# Minibinder variants against a Myxococcota STAS/SEC14 domain-containing protein

The target is a STAS/SEC14 domain-containing protein from Myxococcota.

Target sequence: MEIAIWSPVSLEEAGQWGREHERVVDSVGQPYVCFVDLRGAKVFPPEIVAAYVSTMKAEQQLVRTATMLPESALVALQIHRMIREAGHPERRAFSNADELRQWLGEVLDEKERARLEQRLARPAHCEP

Starting binder sequence: SPSPEELRLLQGAFADASESFKEAYREDPESEIVKLALRDEAAYLPIVNGELAHRFGATASYEEYVRHVLEYVLSQ

In silico complex, binder last:
């Protein structure tokens, strides 16, 4: 299983996420797992929302993805709406890191869980 | 202060956040996430105050603006 870790909080990063996602999916050729760290996200302009939804809809071989939400309730509502629009049943957003670890950890091996923990231990990535 | 392009992007972002808020408000106006969103004003206050000053004068808070807009839209 492959775990891919992203934190696309800007338009440039969202575009890079979409391009890297296509490259990874094409080269791996197997089901994969994602962690998306949005703890540092601010309100999303429409272009970023469109880029996120487009990328999420293109994820056809996704086993599971978990998104870590920012504290802002308005931004969290934007993210929930984007996830609903993408429509994948194995895509969930969390405000509690322990719940995210448990749910995503069900499909990870020990090395992948260590990578997830290392990323969760880092401060939130924010737009510069 | 933001540049004109930054202001345009922020206004677009606020409009999208308002649509997300309106959907949640229609489903359950007393939900905890809606109540928290009504109190989350720091990131949007400069944009809201500009629009409120244009429409309602300079005294409205972000929370008052968001609630007023939602009640107006839902009354249509």
């Amino acid at each position: 299983m492959e775990i891919a870790i992203w934190s696309p909080v800007s338009l440039e990063e969202a575009g890079q996420w979409g391009r890297e996602h296509e490259r990874v999916v094409d080269s791996v050729g197997q089901p994969y797992v994602c962690f998306v760290d949005l703890r540092g996200a601010k309100v999303f302009p429409p272009e970023i929302v469109a880029a996120y939804v487009s990328t999420m809809k293109a994820e056809q071989q996704l086993v599971r993805t978990a998104t870590m939400l920012p504290e802002s309730a308005l931004v969290a509502l934007q993210i929930h709406r984007m996830i609903r629009e993408a429509g994948h049943p194995e895509r969930r957003a969390f405000s509690n890191a322990d719940e995210l670890r448990q749910w995503l950890g069900e499909v990870l091996d020990e090395k992948e869980r260590a990578r997830l923990e290392q990323r969760l231990a880092r401060p939130a990535h924010c737009e510069p | 202060s933001p540049s004109p392009e930054e202001l345009r992007l922020l206004q677009g972002a606020f409009a999208d956040a308002s649509e997300s808020f309106k959907e949640a408000y229609r489903e359950d106006p007393e939900s905890e996430i809606v109540k928290l969103a009504l109190r989350d004003e720091a990131a949007y206050l400069p944009i809201v105050n500009g629009e409120l000053a244009h429409r309602f004068g300079a005294t409205a808070s972000y929370e008052e603006y968001v609630r007023h807009v939602l009640e107006y839209v839902l009354s249509q």

All structures and effects described here are computed predictions, and binding has not been measured.

1. E27W is predicted to bind worse than the starting design. Binder E27, on helix 1, only grazes target R84, and with tryptophan there the binder cannot be placed reliably. Losing a negative charge near the arginine may matter, but so light a contact is a thin explanation.

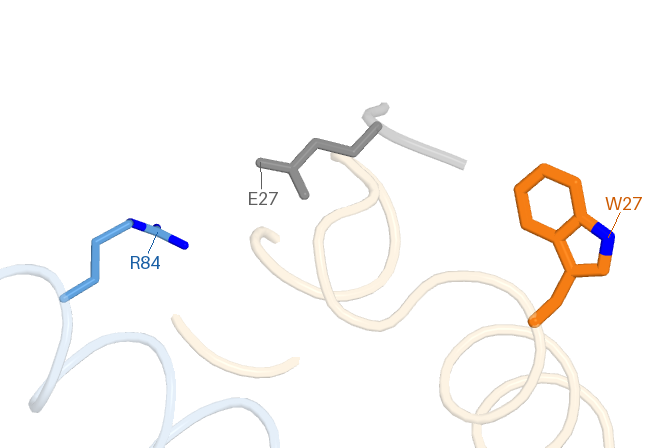
E27W overlaid on the earlier pose beside target R84, with the old side chain gray, the new one orange and target residues blue. Dashes in these pictures mark polar contacts in a single prediction; only those that persist from model to model count as bonds in the text.

2. A13M is computed to be unfavorable. Binder A13, on helix 1, rests against the target loop formed by V43, F44 and P45. The mutant has no well-defined binding mode, which suggests that this spot has room for a methyl group but not a long side chain.

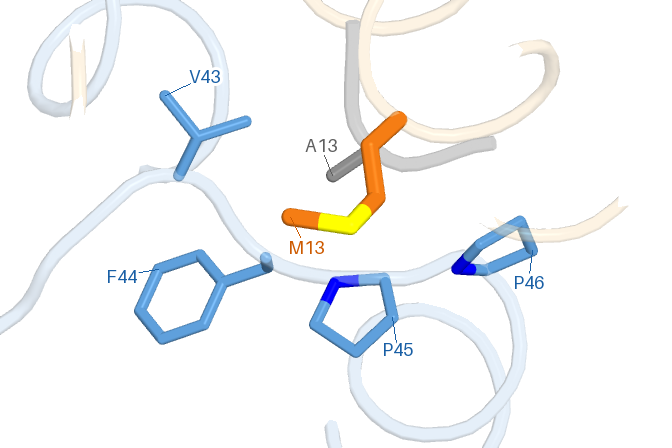
A13M with target V43, F44, P45 and P46.

3. A13F/L36Q/D40W is a predicted loss. Before the changes, binder A13 meets the target's V43–P45 loop, while on helix 2, L36 brushes target A73 and D40 brushes S72 and A73. No convincing complex emerges afterward. Crowding at position 13 would agree with mutant 2, though any of the three changes could contribute.

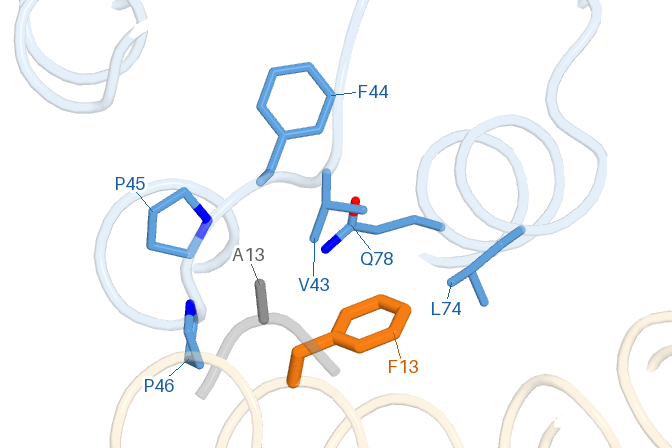
A13F with target V43, F44, P45, P46, L74 and Q78.

4. D16Y is predicted to destabilize the complex, so the starting design remains the current lead. Binder D16 hydrogen-bonds to target Q78 and forms a salt bridge with R81. The mutant's placement is uncertain, perhaps because an aromatic ring is too bulky for a site that holds a short polar group.

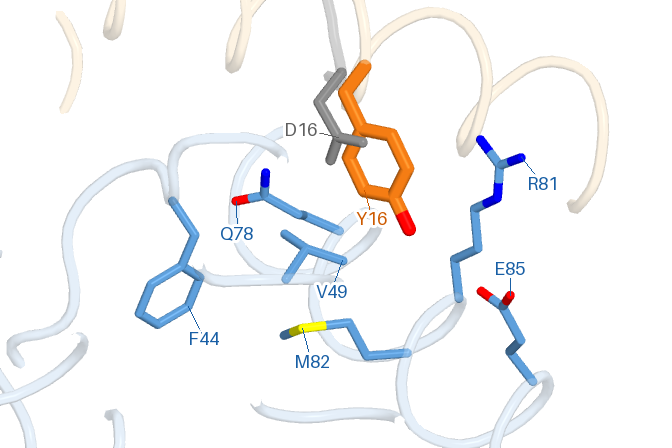
D16Y with target F44, V49, Q78, R81, M82 and E85.

5. D40L is predicted to bind better and becomes the current lead. Where the aspartate hardly reaches target S72 and A73, leucine sits against A73, L74 and L77, plausibly covering nonpolar surface that the short carboxylate leaves unused. The binder also shifts: its L9 gains target P45, and its A13 and F14 gain L74. In exchange, A13 leaves target P45, and binder A17 and S20 stop resting on Q78.

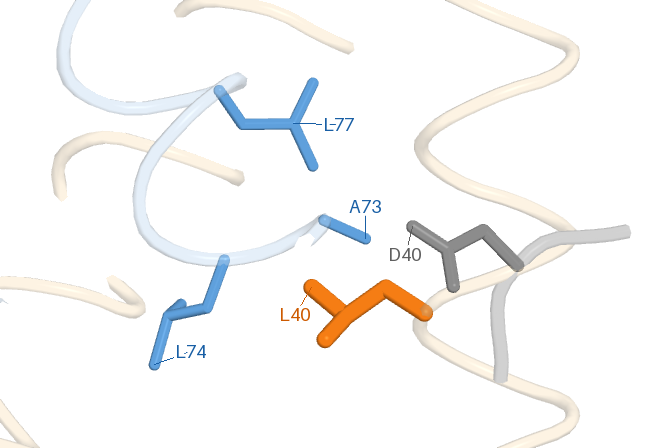
D40L with target A73, L74 and L77, the old binder overlaid on the new pose.

6. L10V/A17S/S20Y is a large predicted loss. In the current lead, binder L10 skims target L74, A17 and S20 lie against L77, and S20 hydrogen-bonds to the backbone of target L77 and R81. The mutant finds no reliable fit. Tyrosine may overfill a close approach between helices, and serine puts a hydroxyl beside a leucine, but these effects are not separated.

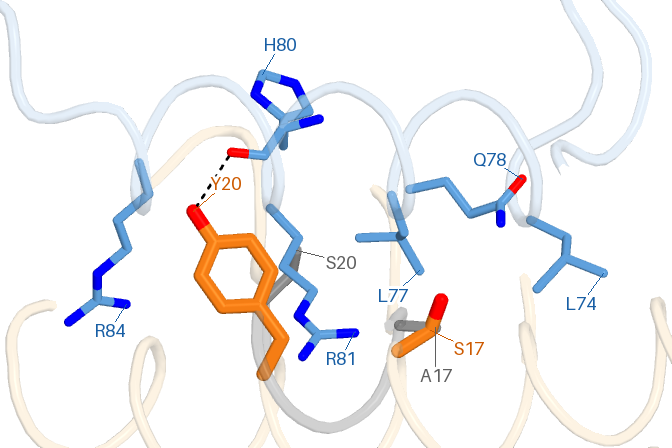
S20Y and A17S with target L74, L77, Q78, H80, R81 and R84.

7. G50P is predicted to bind far worse. Binder G50, on helix 3, has no lasting contact with the target, so contacts do not explain why the complex becomes ill-defined. Proline restricts the backbone and might alter how the helices sit in this particular sequence.

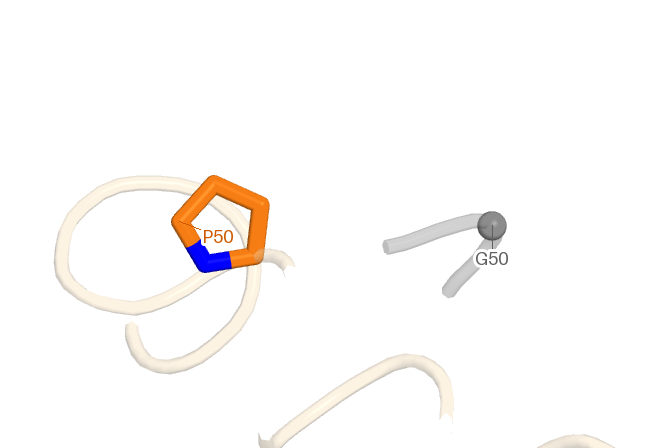
G50P overlaid on the earlier pose, with no target residue near enough to draw.

8. L9Y/S20D is computed to be strongly unfavorable. Binder L9 lies on target V43 and P45, and S20 bonds to the target backbone at L77 and R81; after the changes, no dependable arrangement appears. Aspartate cannot donate a hydrogen bond as serine does and may bury a charge, despite the nearby arginine. The larger ring at position 9 could also be responsible.

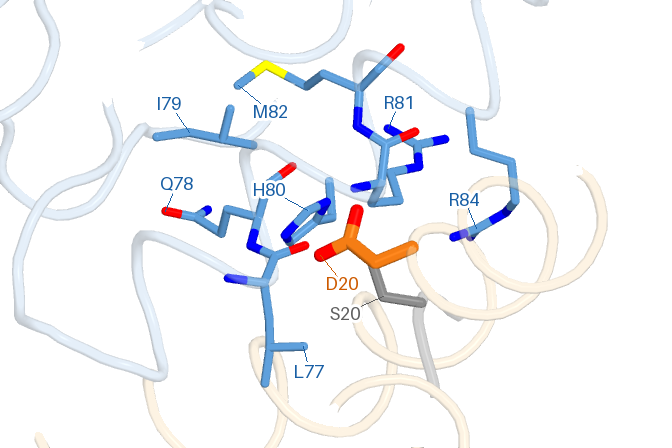
S20D overlaid on the earlier pose, with target L77 through M82 and R84.

9. R8N/A17F/L40Y is predicted to destabilize the complex severely. Binder R8 has no regular partner, whereas A17 touches target L77 and L40 covers A73, L74 and L77. The mutant cannot be positioned with confidence. Two new aromatic rings facing the same patch may be more than it can accommodate.

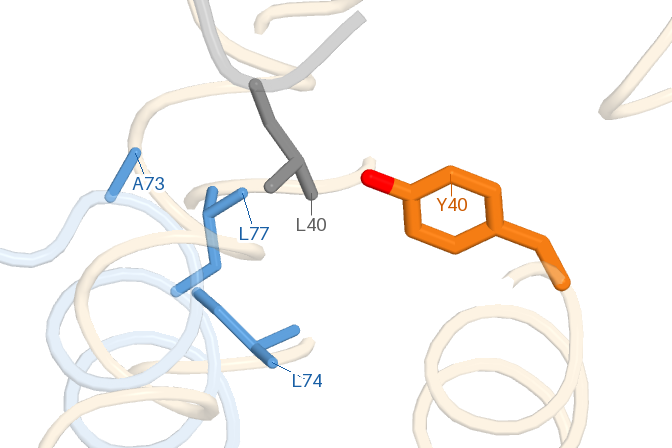
L40Y overlaid on the earlier pose, with target A73, L74 and L77.

10. R8Y/L36W gives a large predicted loss. Binder L36 nestles against target A73, A76 and L77 in the current lead, and the mutant's binding mode is unresolved. Since binder R8 makes no consistent contact, the bulk of tryptophan is the likelier cause, although neither change is tested alone.

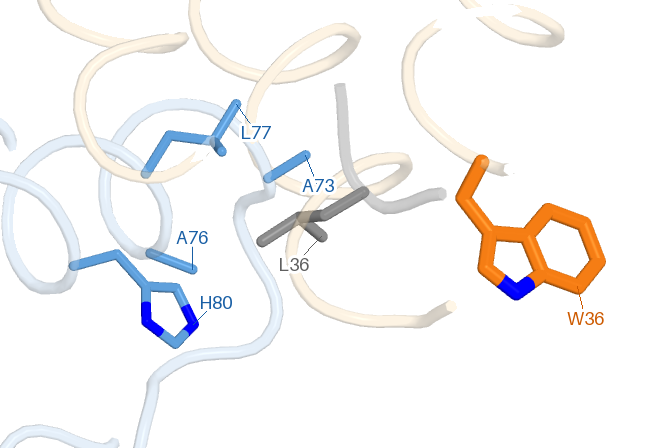
L36W overlaid on the earlier pose, with target A73, A76, L77 and H80.

11. D16S/I33K/H54A is predicted to bind much worse, leaving D40L as the only change retained so far. Binder D16 has a hydrogen bond to target Q78 and a salt bridge to R81, I33 leans on target H80, and H54 has no stable contact. The mutant yields no trustworthy complex. Serine may be too short to replace the aspartate, and lysine brings charge to a contact made by a nonpolar side chain.

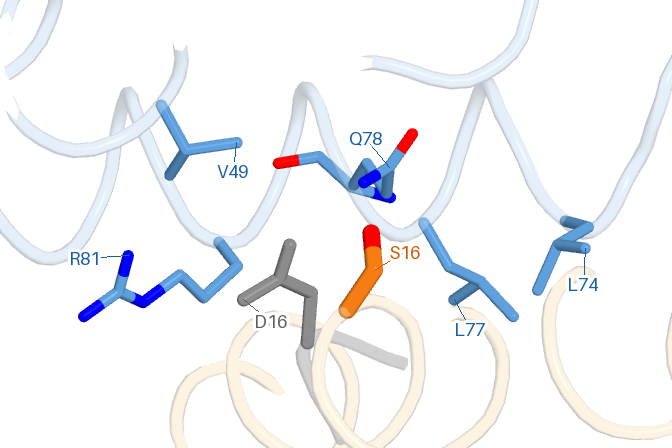
D16S overlaid on the earlier pose, with target V49, L74, L77, Q78 and R81.

12. L40E/Y44M/G50P is a large predicted gain, and all three changes enter the current lead. In place of leucine's nonpolar contacts, binder E40 hydrogen-bonds to target S72 and the backbone of A73 and L74, while lying against S72 and L74. This is the start of a target helix, where free backbone NH groups suit a carboxylate, and glutamate probably reaches them better than the original aspartate. Binder M44 meets target V43, where Y44 had no steady partner. As the binder shifts, its A13 trades target L74 for P45, D16 packs against P46 instead of Q78, and A17 gains L74 as F14 loses it. Binder P50 still has no persistent contact. Its effect in mutant 7 evidently depends on context, and no single change can be credited here.

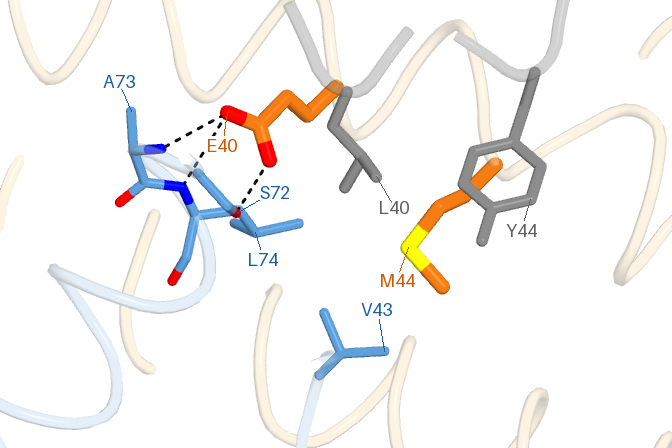
L40E and Y44M with target V43, S72, A73 and L74, the old binder overlaid on the new pose.

13. E19S/E40M is computed to be highly unfavorable. Binder M40 still touches target L74 but makes none of glutamate's hydrogen bonds to S72, A73 and L74, and the binder adopts a different pose. Position 19 gives up only a faint contact with target R81. The lost bonds at position 40 therefore seem the more probable cause.

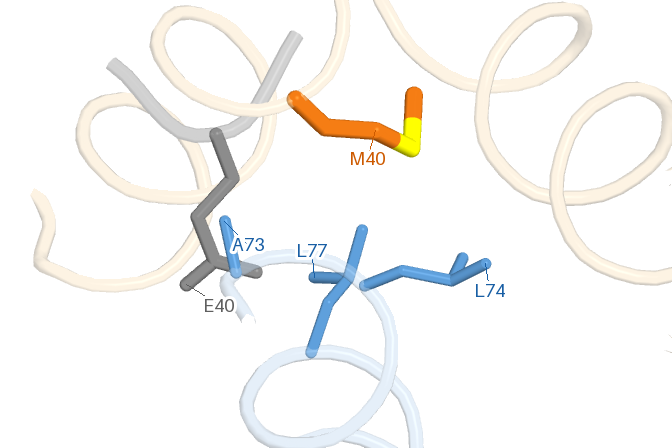
E40M with target A73, L74 and L77, the old binder overlaid on the new pose.

14. D16N leaves predicted binding about the same and is not kept. Asparagine preserves the hydrogen bond to target Q78 and the contact with P46. It loses the V49 contact and the R81 salt bridge, and binder S20 also stops hydrogen-bonding to R81. In this background, compact shape and the Q78 bond appear to matter more than charge.

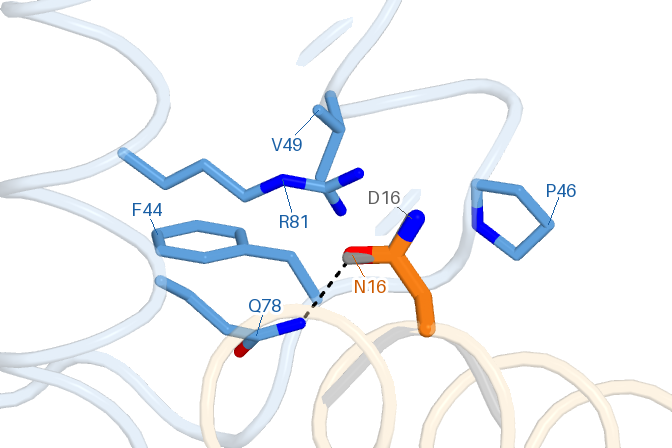
D16N with target F44, P46, V49, Q78 and R81.

15. L36I is computed to be roughly neutral, and the current lead keeps its leucine. Binder L36 only skims target A73 in this pose, while isoleucine makes fuller contact. The two side chains have similar size and hydrophobicity, which may be why the exchange matters little.

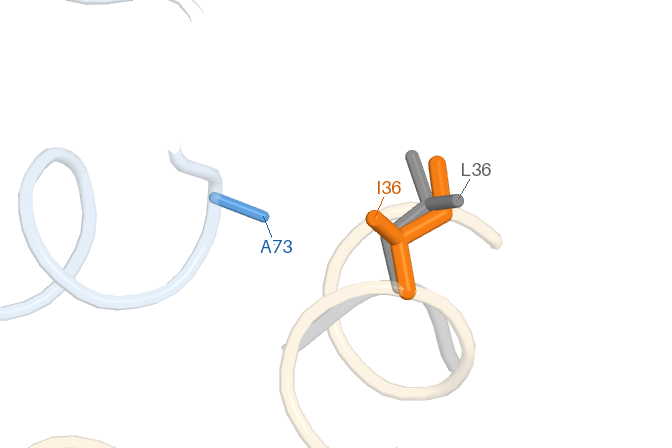
L36I with target A73.

16. S20A/Y72F is predicted to stabilize the complex, and both changes are kept. Binder A20 retains serine's packing against target L77, Q78 and R81 without the hydrogen bond to R81, and binder D16 loses its contact with P46. Position 72, on binder helix 4, has no sustained target contact with either ring. A methyl group may suit the close fit at position 20 better than a hydroxyl, but an indirect effect of F72 cannot be excluded.

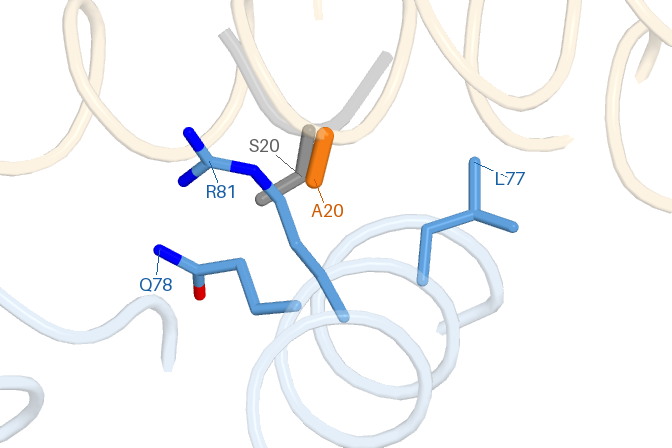
S20A with target L77, Q78 and R81.

Mutant 16 is the best design overall. It differs from the start by S20A/D40E/Y44M/G50P/Y72F, has a confidently modelled interface and is predicted to bind far better.

Final binder sequence: SPSPEELRLLQGAFADASEAFKEAYREDPESEIVKLALREEAAMLPIVNPELAHRFGATASYEEYVRHVLEFVLSQ

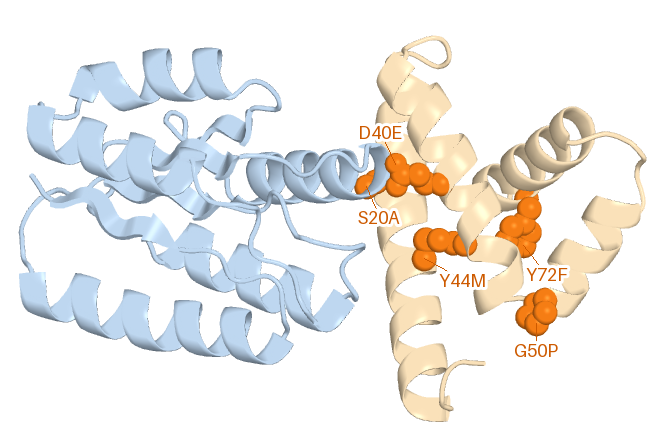
The final complex, with the target pale blue, the binder pale orange and side chains that differ from the start as orange spheres.

The predictions favor a binder with small side chains where helix 1 meets this target: A13 against target V43 and P45, and A17, A20 and A24 along the helical face bearing L74, L77, Q78 and R81. Polar contacts flank this strip. Binder position 16 accepts aspartate or asparagine to hydrogen-bond with target Q78, while binder E23 pairs with R81 and R84, and E27 with R84.

On helix 2, the favored combination has glutamate at position 40, bonding to target S72 and the backbone of A73 and L74, together with M44 against target V43. Binder I33, A37 and E41 add packing across target A73, L74 and L77, and position 36 takes leucine or isoleucine about equally well.

The predictions mainly disfavor added bulk. Methionine at binder position 13, tyrosine at 16 and tryptophan at 27 are each unfavorable alone, and aromatic residues at 9, 13, 17, 20, 36 and 40 appear only in unfavorable combinations. Proline at 50 calls for caution, since it is a large predicted loss by itself and is carried forward only alongside E40 and M44.